Nanobody substitutions against a HesB/YadR/YfhF-family protein

The nanobody covers a surface made of a helix, neighbouring strands and their loops on a HesB/YadR/YfhF-family protein from Actinomycetes. Nonpolar side chains lie there beside charged ones. All structures and binding outcomes here are computed predictions, not measurements.

Target sequence: MLTISESAAEVIKLVLVGGDSSEGSGLRIAPAGDGLQASIASAPEATDQVVEASGIRVFLEEQVAQLLDDKTLDAERDANGELALAVRD

Starting nanobody: QVQLVESGGGLVRTGGSLRLSCAASGSISSLYDAKWYRQAPGLQREWIATILNNVYKRYASSVEGRFTGSRENEETVYLYLNNLEPEDTAVYYCEVTELLTRRTYWGQGTQVTVSS

Here is the predicted structure of the unmutated complex.
């Protein structure tokens, strides 16, 4: 199962608050071209894995859930508000 | 491949206003930071604004209160320049960084010239 760091949860909260999200919304991670993409979703897809941490939810597309098993989603935010999410071992 | 195109620059008198736009010409993640920079002749490029969404925005102190950024959709970000001064004369650039992949895209810039 993907681990979500506290810093990543804080970044995700910021994105969800500003993104016109509803209660139950989360960050969805899915395949995109040569990597992964993140988007706001109001609900998980039927086959998504749902990971909850620190008051937010991450929805993992079925293949992404397998790919990110035992990984950590981490993040940082600099003084200019730049947001960066990264997957780490 | 994403290309960014800035537009809306031009010649304007002191105290005037302009609207700059930054538009993507390809597919990018819906979750990205948009930033504005400017570079005056002979100076280093200066960060002036970061627009994550219409709630989270940050500005350099040199432009805060006069410049306002907004995000109209996934592909277009604006920067409203108000109360322009000659010191605001520069080439203005946008930069987009995708949130998860961290891929970064730059435009070629748009010239703003403020006359006294």
């Amino acid at each position: 199962m993907l681990t979500i760091s506290e810093s990543a949860a804080e970044v995700i909260k910021l994105v969800l608050v500003g993104g016109d999200s509803s209660e139950g919304s989360g960050l969805r991670i899915a395949p995109a071209g040569d990597g992964l993409q993140a988007s706001i979703a109001s609900a998980p897809e039927a086959t998504d894995q749902v990971v909850e941490a620190s008051g937010i939810r991450v929805f993992l597309e079925e293949q992404v859930a397998q790919l990110l098993d035992d990984k950590t989603l981490d993040a940082e935010r600099d003084a200019n508000g730049e947001l960066a999410l990264a997957v780490r071992d | 491949q994403v290309q960014l195109v800035e537009s809306g620059g031009g010649l304007v008198r002191t105290g005037g206003s302009l609207r700059l736009s930054c538009a993507a010409s390809g597919s990018i993640s819906s979750l990205y930071d948009a930033k504005w920079y400017r570079q005056a002749p002979g100076l280093q490029r200066e960060w002036i604004a970061t627009i994550l969404n219409n709630v989270y925005k940050r500005y350099a102190s040199s432009v805060e209160g006069r410049f306002t950024g907004s995000r109209e959709n996934e592909e277009t970000v604006y920067l409203y320049l108000n109360n322009l001064e000659p010191e605001d004369t520069a080439v203005y650039y946008c930069e987009v960084t995708e949130l998860l992949t961290r891929r970064t895209y730059w435009g070629q810039g748009t010239q703003v010239t403020v006359s006294s």

Numbering is sequential along each chain and follows no antibody scheme. Each mutant carries substitutions in the binder and is compared with the parent sequence, the best design so far.

1. Q: What happens on changing leucine 52 to tryptophan in CDR2? A: The mutant is predicted to bind more weakly and is discarded. Leu52 only grazes the target's Leu14, Val15 and Leu83, and with tryptophan the binder has no reliable placement. The large ring may not fit this nonpolar spot.

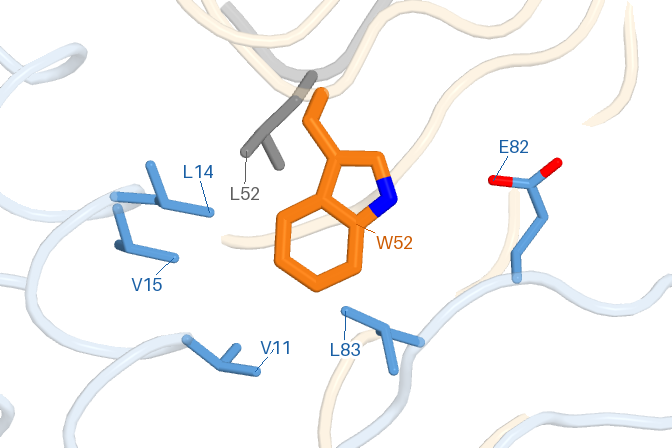
Leucine 52 to tryptophan near target Leu14, Val15 and Leu83, with the old side chain gray, the new one orange and target residues blue. Dashes in these pictures mark polar contacts in a single prediction; the text goes by what most predictions agree on, which may be fewer bonds.

2. Q: How does tyrosine 56 to valine, also in CDR2, fare? A: Predicted binding weakens, so the parent sequence stays. Tyr56 rests against the target's Leu14, whereas the mutant's position on the target is uncertain. Valine may be too short to replace the ring.

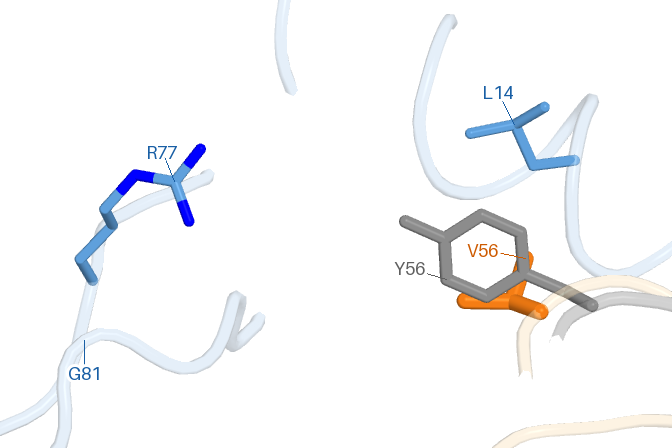
Tyrosine 56 to valine, with target Leu14, Arg77 and Gly81.

3. Q: What follows from aspartate 33 to asparagine in CDR1? A: This mutant is predicted to bind far more tightly and becomes the parent sequence. Asp33 hardly meets the target's Glu82 and Leu83, but Asn33 hydrogen-bonds to the Leu83 backbone. Binder Arg102 also gains a salt bridge to target Glu76. The amide probably helps by supplying a hydrogen-bond donor and removing a negative charge near Glu82.

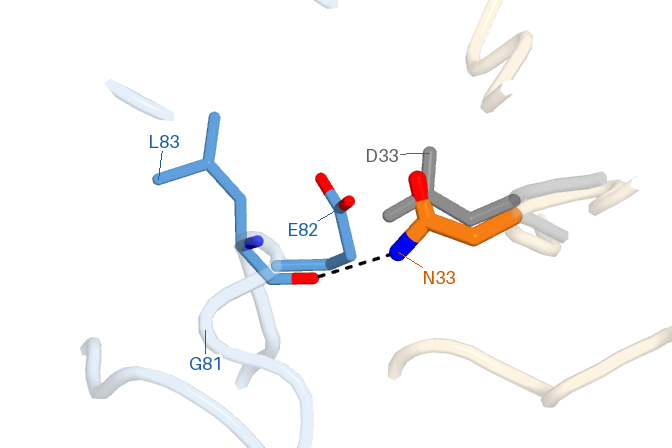
Aspartate 33 to asparagine, with target Gly81, Glu82 and Leu83.

4. Q: What about serine 29 to tryptophan in CDR1, with threonine 50 to lysine and arginine 58 to tyrosine in CDR2? A: The combination is predicted to bind much more weakly and is dropped. Trp29 loses serine's hydrogen bond to the target's Ala38 backbone, though binder Ser30 picks one up. Lys50 replaces a hydrogen bond to target Glu82 with a salt bridge, while Tyr58 gives up arginine's bridge to that residue. Binder Tyr56 also leaves target Leu83. No single substitution can be blamed.

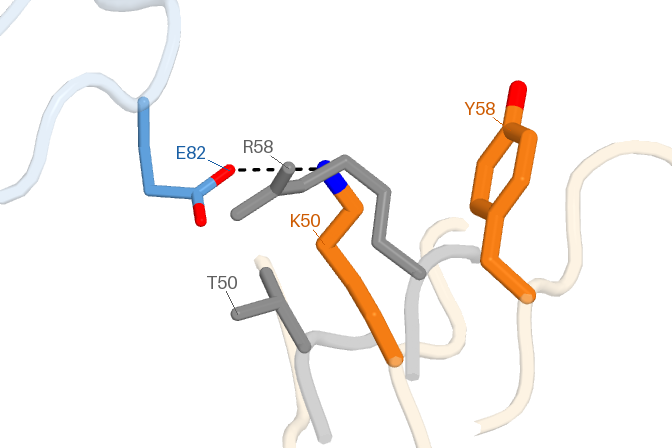
Threonine 50 to lysine and arginine 58 to tyrosine, with target Glu82.

5. Q: What is the effect of arginine 102 to valine in CDR3? A: Predicted affinity falls sharply, and arginine is kept. Arg102 lies against the target's Glu76 and Ala84 and forms a salt bridge with Glu76, which valine only brushes. Binder Leu100 gains contact with target Leu85, but that apparently cannot replace a long, positive side chain.

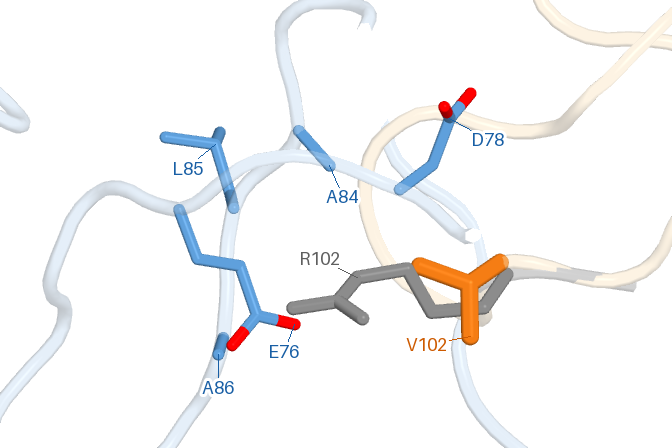
Arginine 102 to valine, with target Glu76, Asp78 and Ala84.

6. Q: Suppose we combine asparagine 33 to leucine, tyrosine 56 to histidine and arginine 58 to leucine? A: The mutant is predicted to bind far more weakly and is set aside, with no dependable pose. In the parent sequence, Asn33 bonds to the target's Leu83 backbone, Tyr56 touches Leu83, and Arg58 pairs with target Glu82. Leucine side chains can make neither polar interaction, although the three effects cannot be separated.

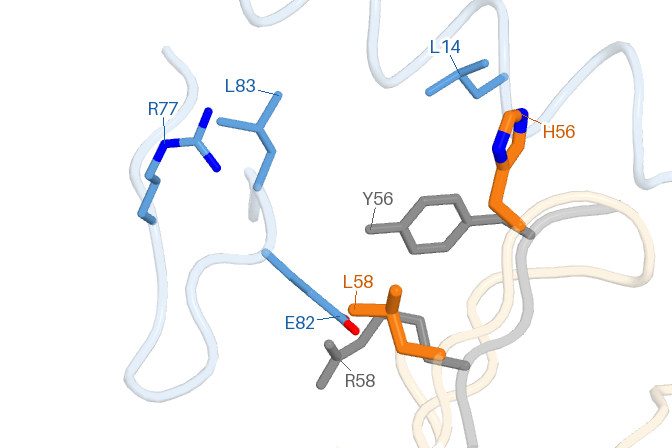
Tyrosine 56 to histidine and arginine 58 to leucine, with target Leu14, Arg77, Glu82 and Leu83.

7. Q: How does leucine 31 to tyrosine in CDR1 fare alongside leucine 99 to glutamine and leucine 100 to tyrosine in CDR3? A: Modelled binding is much weaker, and none is kept. Leu31 sits among the target's Val15, Leu27, Ala38, Ser39 and Ile40. Leu99 makes a backbone hydrogen bond with target Leu85, and Leu100 contacts target Ile29, Leu36 and Ala38. The mutant cannot be placed with confidence, perhaps because the added bulk and polarity together disturb this largely nonpolar patch.

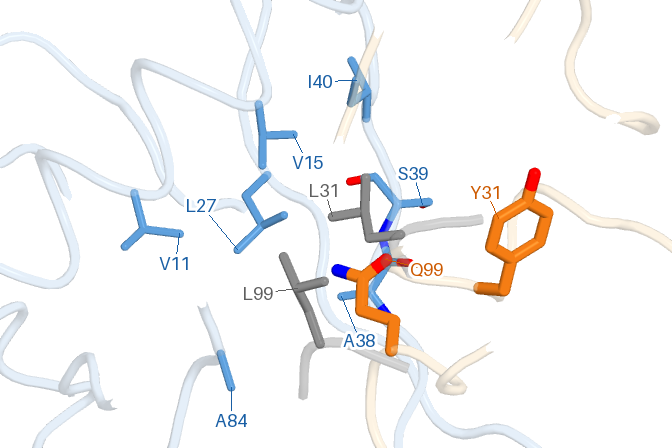
Leucine 31 to tyrosine and leucine 99 to glutamine, laid onto the parent sequence's pose, with target Val11, Val15, Leu27 and Ile40.

8. Q: What does asparagine 53 to glutamine do in CDR2? A: It is predicted to bind far more weakly, so asparagine remains. Asn53 hydrogen-bonds to the backbone of the target's Leu14 and lies against Gly18, while Gln53 contacts Val15 instead. One extra methylene seems to put the amide out of position. New contacts elsewhere, including a hydrogen bond from binder Tyr56 to target Arg77, do not compensate.

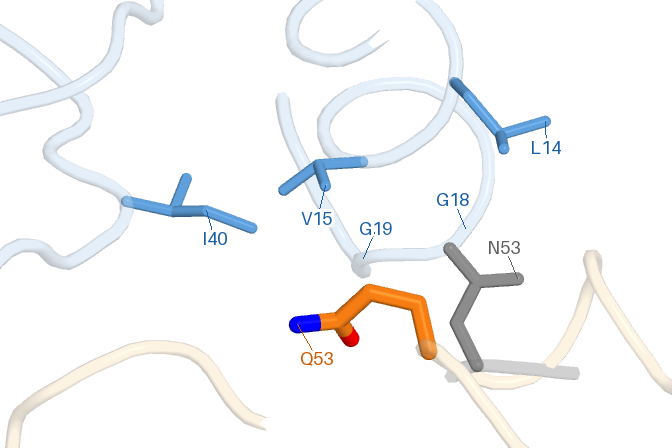
Asparagine 53 to glutamine, with target Leu14, Val15 and Gly18.

9. Q: What comes of serine 30 to arginine in CDR1? A: The mutant is predicted to bind more tightly and is the new parent sequence. Local contacts do not explain this: Ser30 shares a backbone hydrogen bond with the target's Ala38, while Arg30 only skims Gln37 and Ala38. Binder Leu31 also loses target Leu27. The benefit may lie elsewhere, as binder Asn33 meets target Glu82, Trp47 meets target Asn80, and Thr50 bonds to the Asn80 backbone.

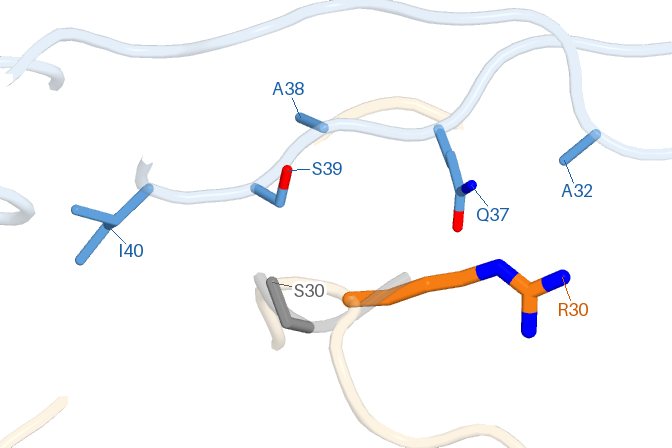
Serine 30 to arginine, with target Gln37, Ala38 and Ser39.

10. Q: What if we make asparagine 33 to valine, asparagine 53 to glutamine and arginine 102 to lysine together? A: Predicted binding drops steeply, no clear pose emerges, and the parent sequence stands. The original residues bond to the target's Leu83 backbone, Leu14 backbone and Glu76 side chain, respectively. Valine cannot replace the amide's bond, and Gln53 has already fared poorly alone. Lysine keeps the charge, but its own effect is unknown.

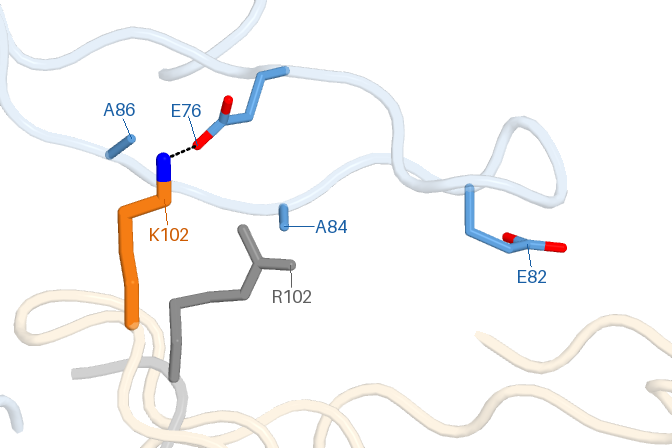
Arginine 102 to lysine, with target Glu76, Glu82 and Ala84.

11. Q: How does leucine 31 to methionine fare? A: It is predicted to bind much more weakly and is not adopted. Met31 retains the target's Val15, Ala38 and Ser39 but trades Ile40 for Leu27. Farther away, binder Asn33 and Lys35 lose contacts with target Glu82, including a salt bridge, and Trp47 leaves target Asn80, although Thr50 gains a hydrogen bond to Glu82. In this background, methionine may shift how the whole binder sits.

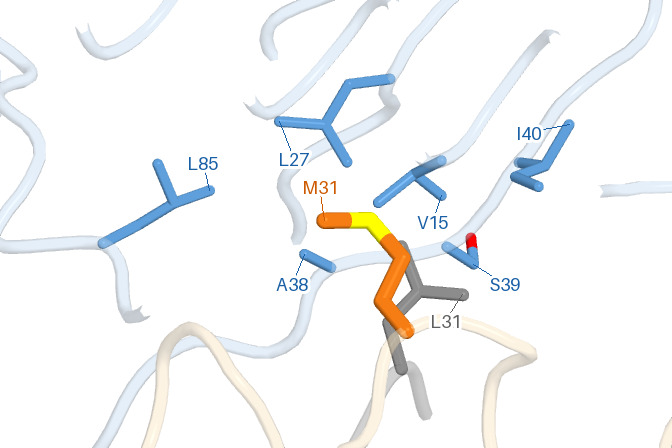
Leucine 31 to methionine, with target Val15, Leu27, Ala38 and Ile40.

12. Q: What about leucine 31 to methionine together with alanine 34 to serine in CDR1 and leucine 99 to methionine? A: Predicted binding tightens, and all three enter the parent sequence. Met31 contacts the target's Leu27, Ala38 and Ile40, giving up Val15 and Ser39. Met99 keeps leucine's contacts with target Val11, Leu83 and Ala84 and its backbone bond with Leu85, and trades packing against Leu85 for Val15. Binder Arg30 now meets target Gly19 and Ile40 and hydrogen-bonds to Ser21.

Position 34 makes no stable target contact before or after. Since Met31 alone scores as a loss, one or both companions must matter. The flexible methionines may share out the nonpolar surface, but an indirect role for Ser34 remains possible.

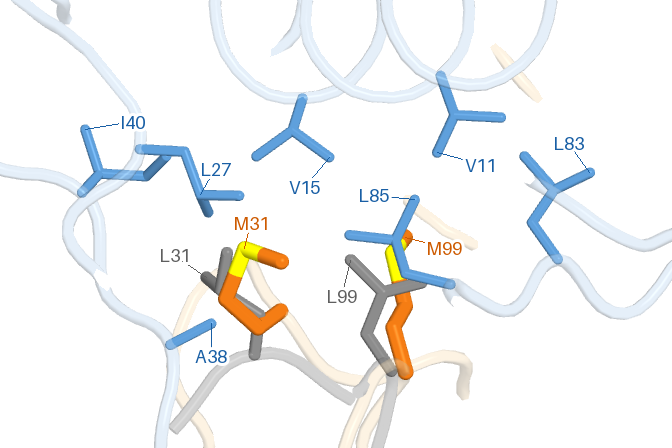
Leucine 99 to methionine and leucine 31 to methionine, with target Val11, Val15, Leu27 and Ile40.

13. Q: What now follows from arginine 30 to serine? A: The mutant is predicted to bind far more weakly, so arginine stays. Ser30 touches the target's Ser39 and bonds to the Ile40 backbone, but loses Gly19 and Ser21. Despite some gains elsewhere, binder Met31 loses target Ile40, and Asn33 no longer packs against target Glu82 and Leu83. Arginine's reach may help seat all of CDR1.

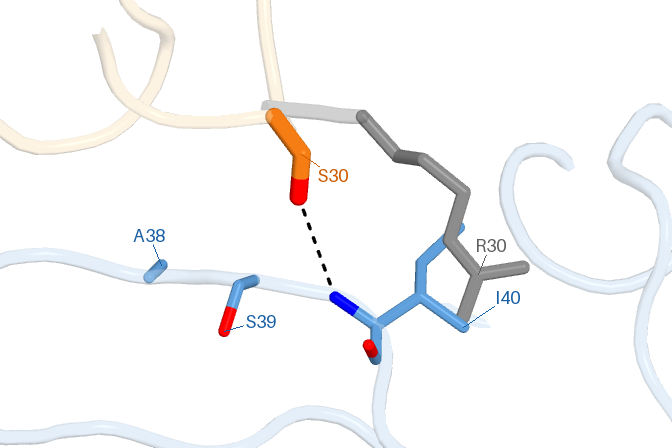
Arginine 30 to serine, with the old binder laid onto the new pose beside target Ala38, Ser39 and Ile40.

14. Q: What is the result of tyrosine 56 to arginine? A: Computed binding is far weaker, and the mutant is rejected. Tyr56 now lies against the target's Leu14, Gly81 and Leu83 and hydrogen-bonds to Arg77 and the Gly81 backbone. The mutant has no convincing pose. Arginine lacks the aromatic ring and would bring positive charge near Arg77.

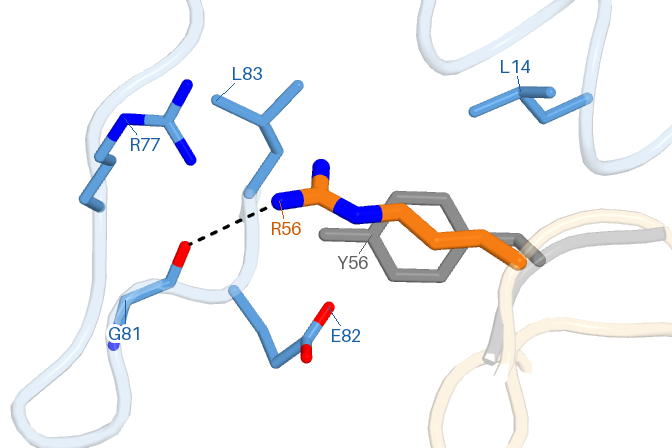
Tyrosine 56 to arginine, with target Leu14, Arg77, Gly81 and Leu83.

15. Q: And tyrosine 56 to leucine? A: This mutant is predicted to bind much more weakly and is also dropped, its placement unresolved. Leucine could suit the target's Leu14 and Leu83, but its side chain cannot bond to Arg77 or Gly81. Taken with valine and arginine, this suggests that the site favors a ring and hydroxyl together.

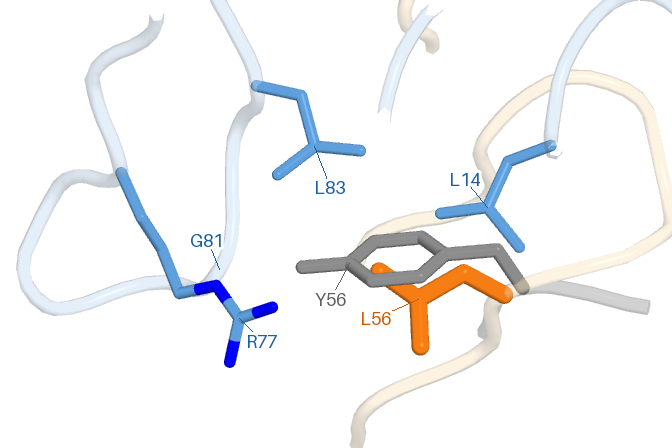
Tyrosine 56 to leucine, laid onto the parent sequence's pose, with target Leu14, Arg77, Gly81 and Leu83.

16. Q: What does threonine 97 to histidine do in CDR3? A: Predicted affinity declines greatly, and threonine is retained. Thr97 rests on the target's Glu82, while the mutant finds no trustworthy arrangement. The larger ring may crowd a spot that binder Asn33 and Lys35 also approach.

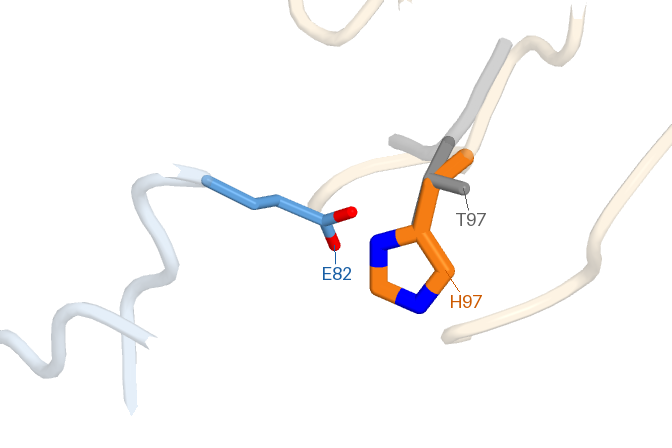
Threonine 97 to histidine, laid onto the parent sequence's pose, with target Glu82.

The best design is mutant 12, which differs from the start by Arg30, Met31, Asn33, Ser34 and Met99. It has a confidently modelled interface and is predicted to bind far more tightly than the starting nanobody.

Final sequence: QVQLVESGGGLVRTGGSLRLSCAASGSISRMYNSKWYRQAPGLQREWIATILNNVYKRYASSVEGRFTGSRENEETVYLYLNNLEPEDTAVYYCEVTEMLTRRTYWGQGTQVTVSS

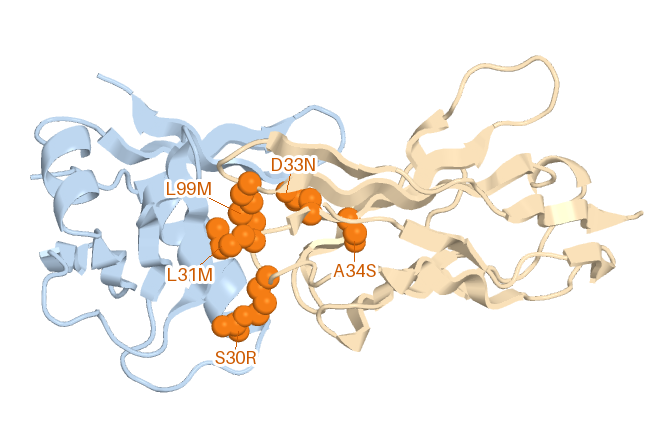
The final complex, with the target pale blue, the binder pale orange and side chains that differ from the start as orange spheres.

For this target, the predictions favor nonpolar, aliphatic side chains at binder positions 31, 99 and 100, covering target Val11, Val15, Leu27, Leu36, Ala38, Ile40 and Leu85. Methionine at 31 is favored only in company with Ser34 and Met99.

Around that patch, they favor well-placed polar groups. Binder Asn33 and Asn53 bond to the target backbone at Leu83 and Leu14, and binder Tyr56 combines packing with hydrogen bonds to target Arg77 and Gly81. Long, positive side chains suit binder position 30, reaching target Ser21, and position 102, pairing with target Glu76. Binder Lys35 pairs with target Asp78 and Glu82, though it is never varied.

The predictions argue against negative charge at binder position 33, a longer amide at 53, tryptophan at 52, histidine at 97, short side chains at 30 and 102, and replacing Tyr56 with valine, leucine or arginine.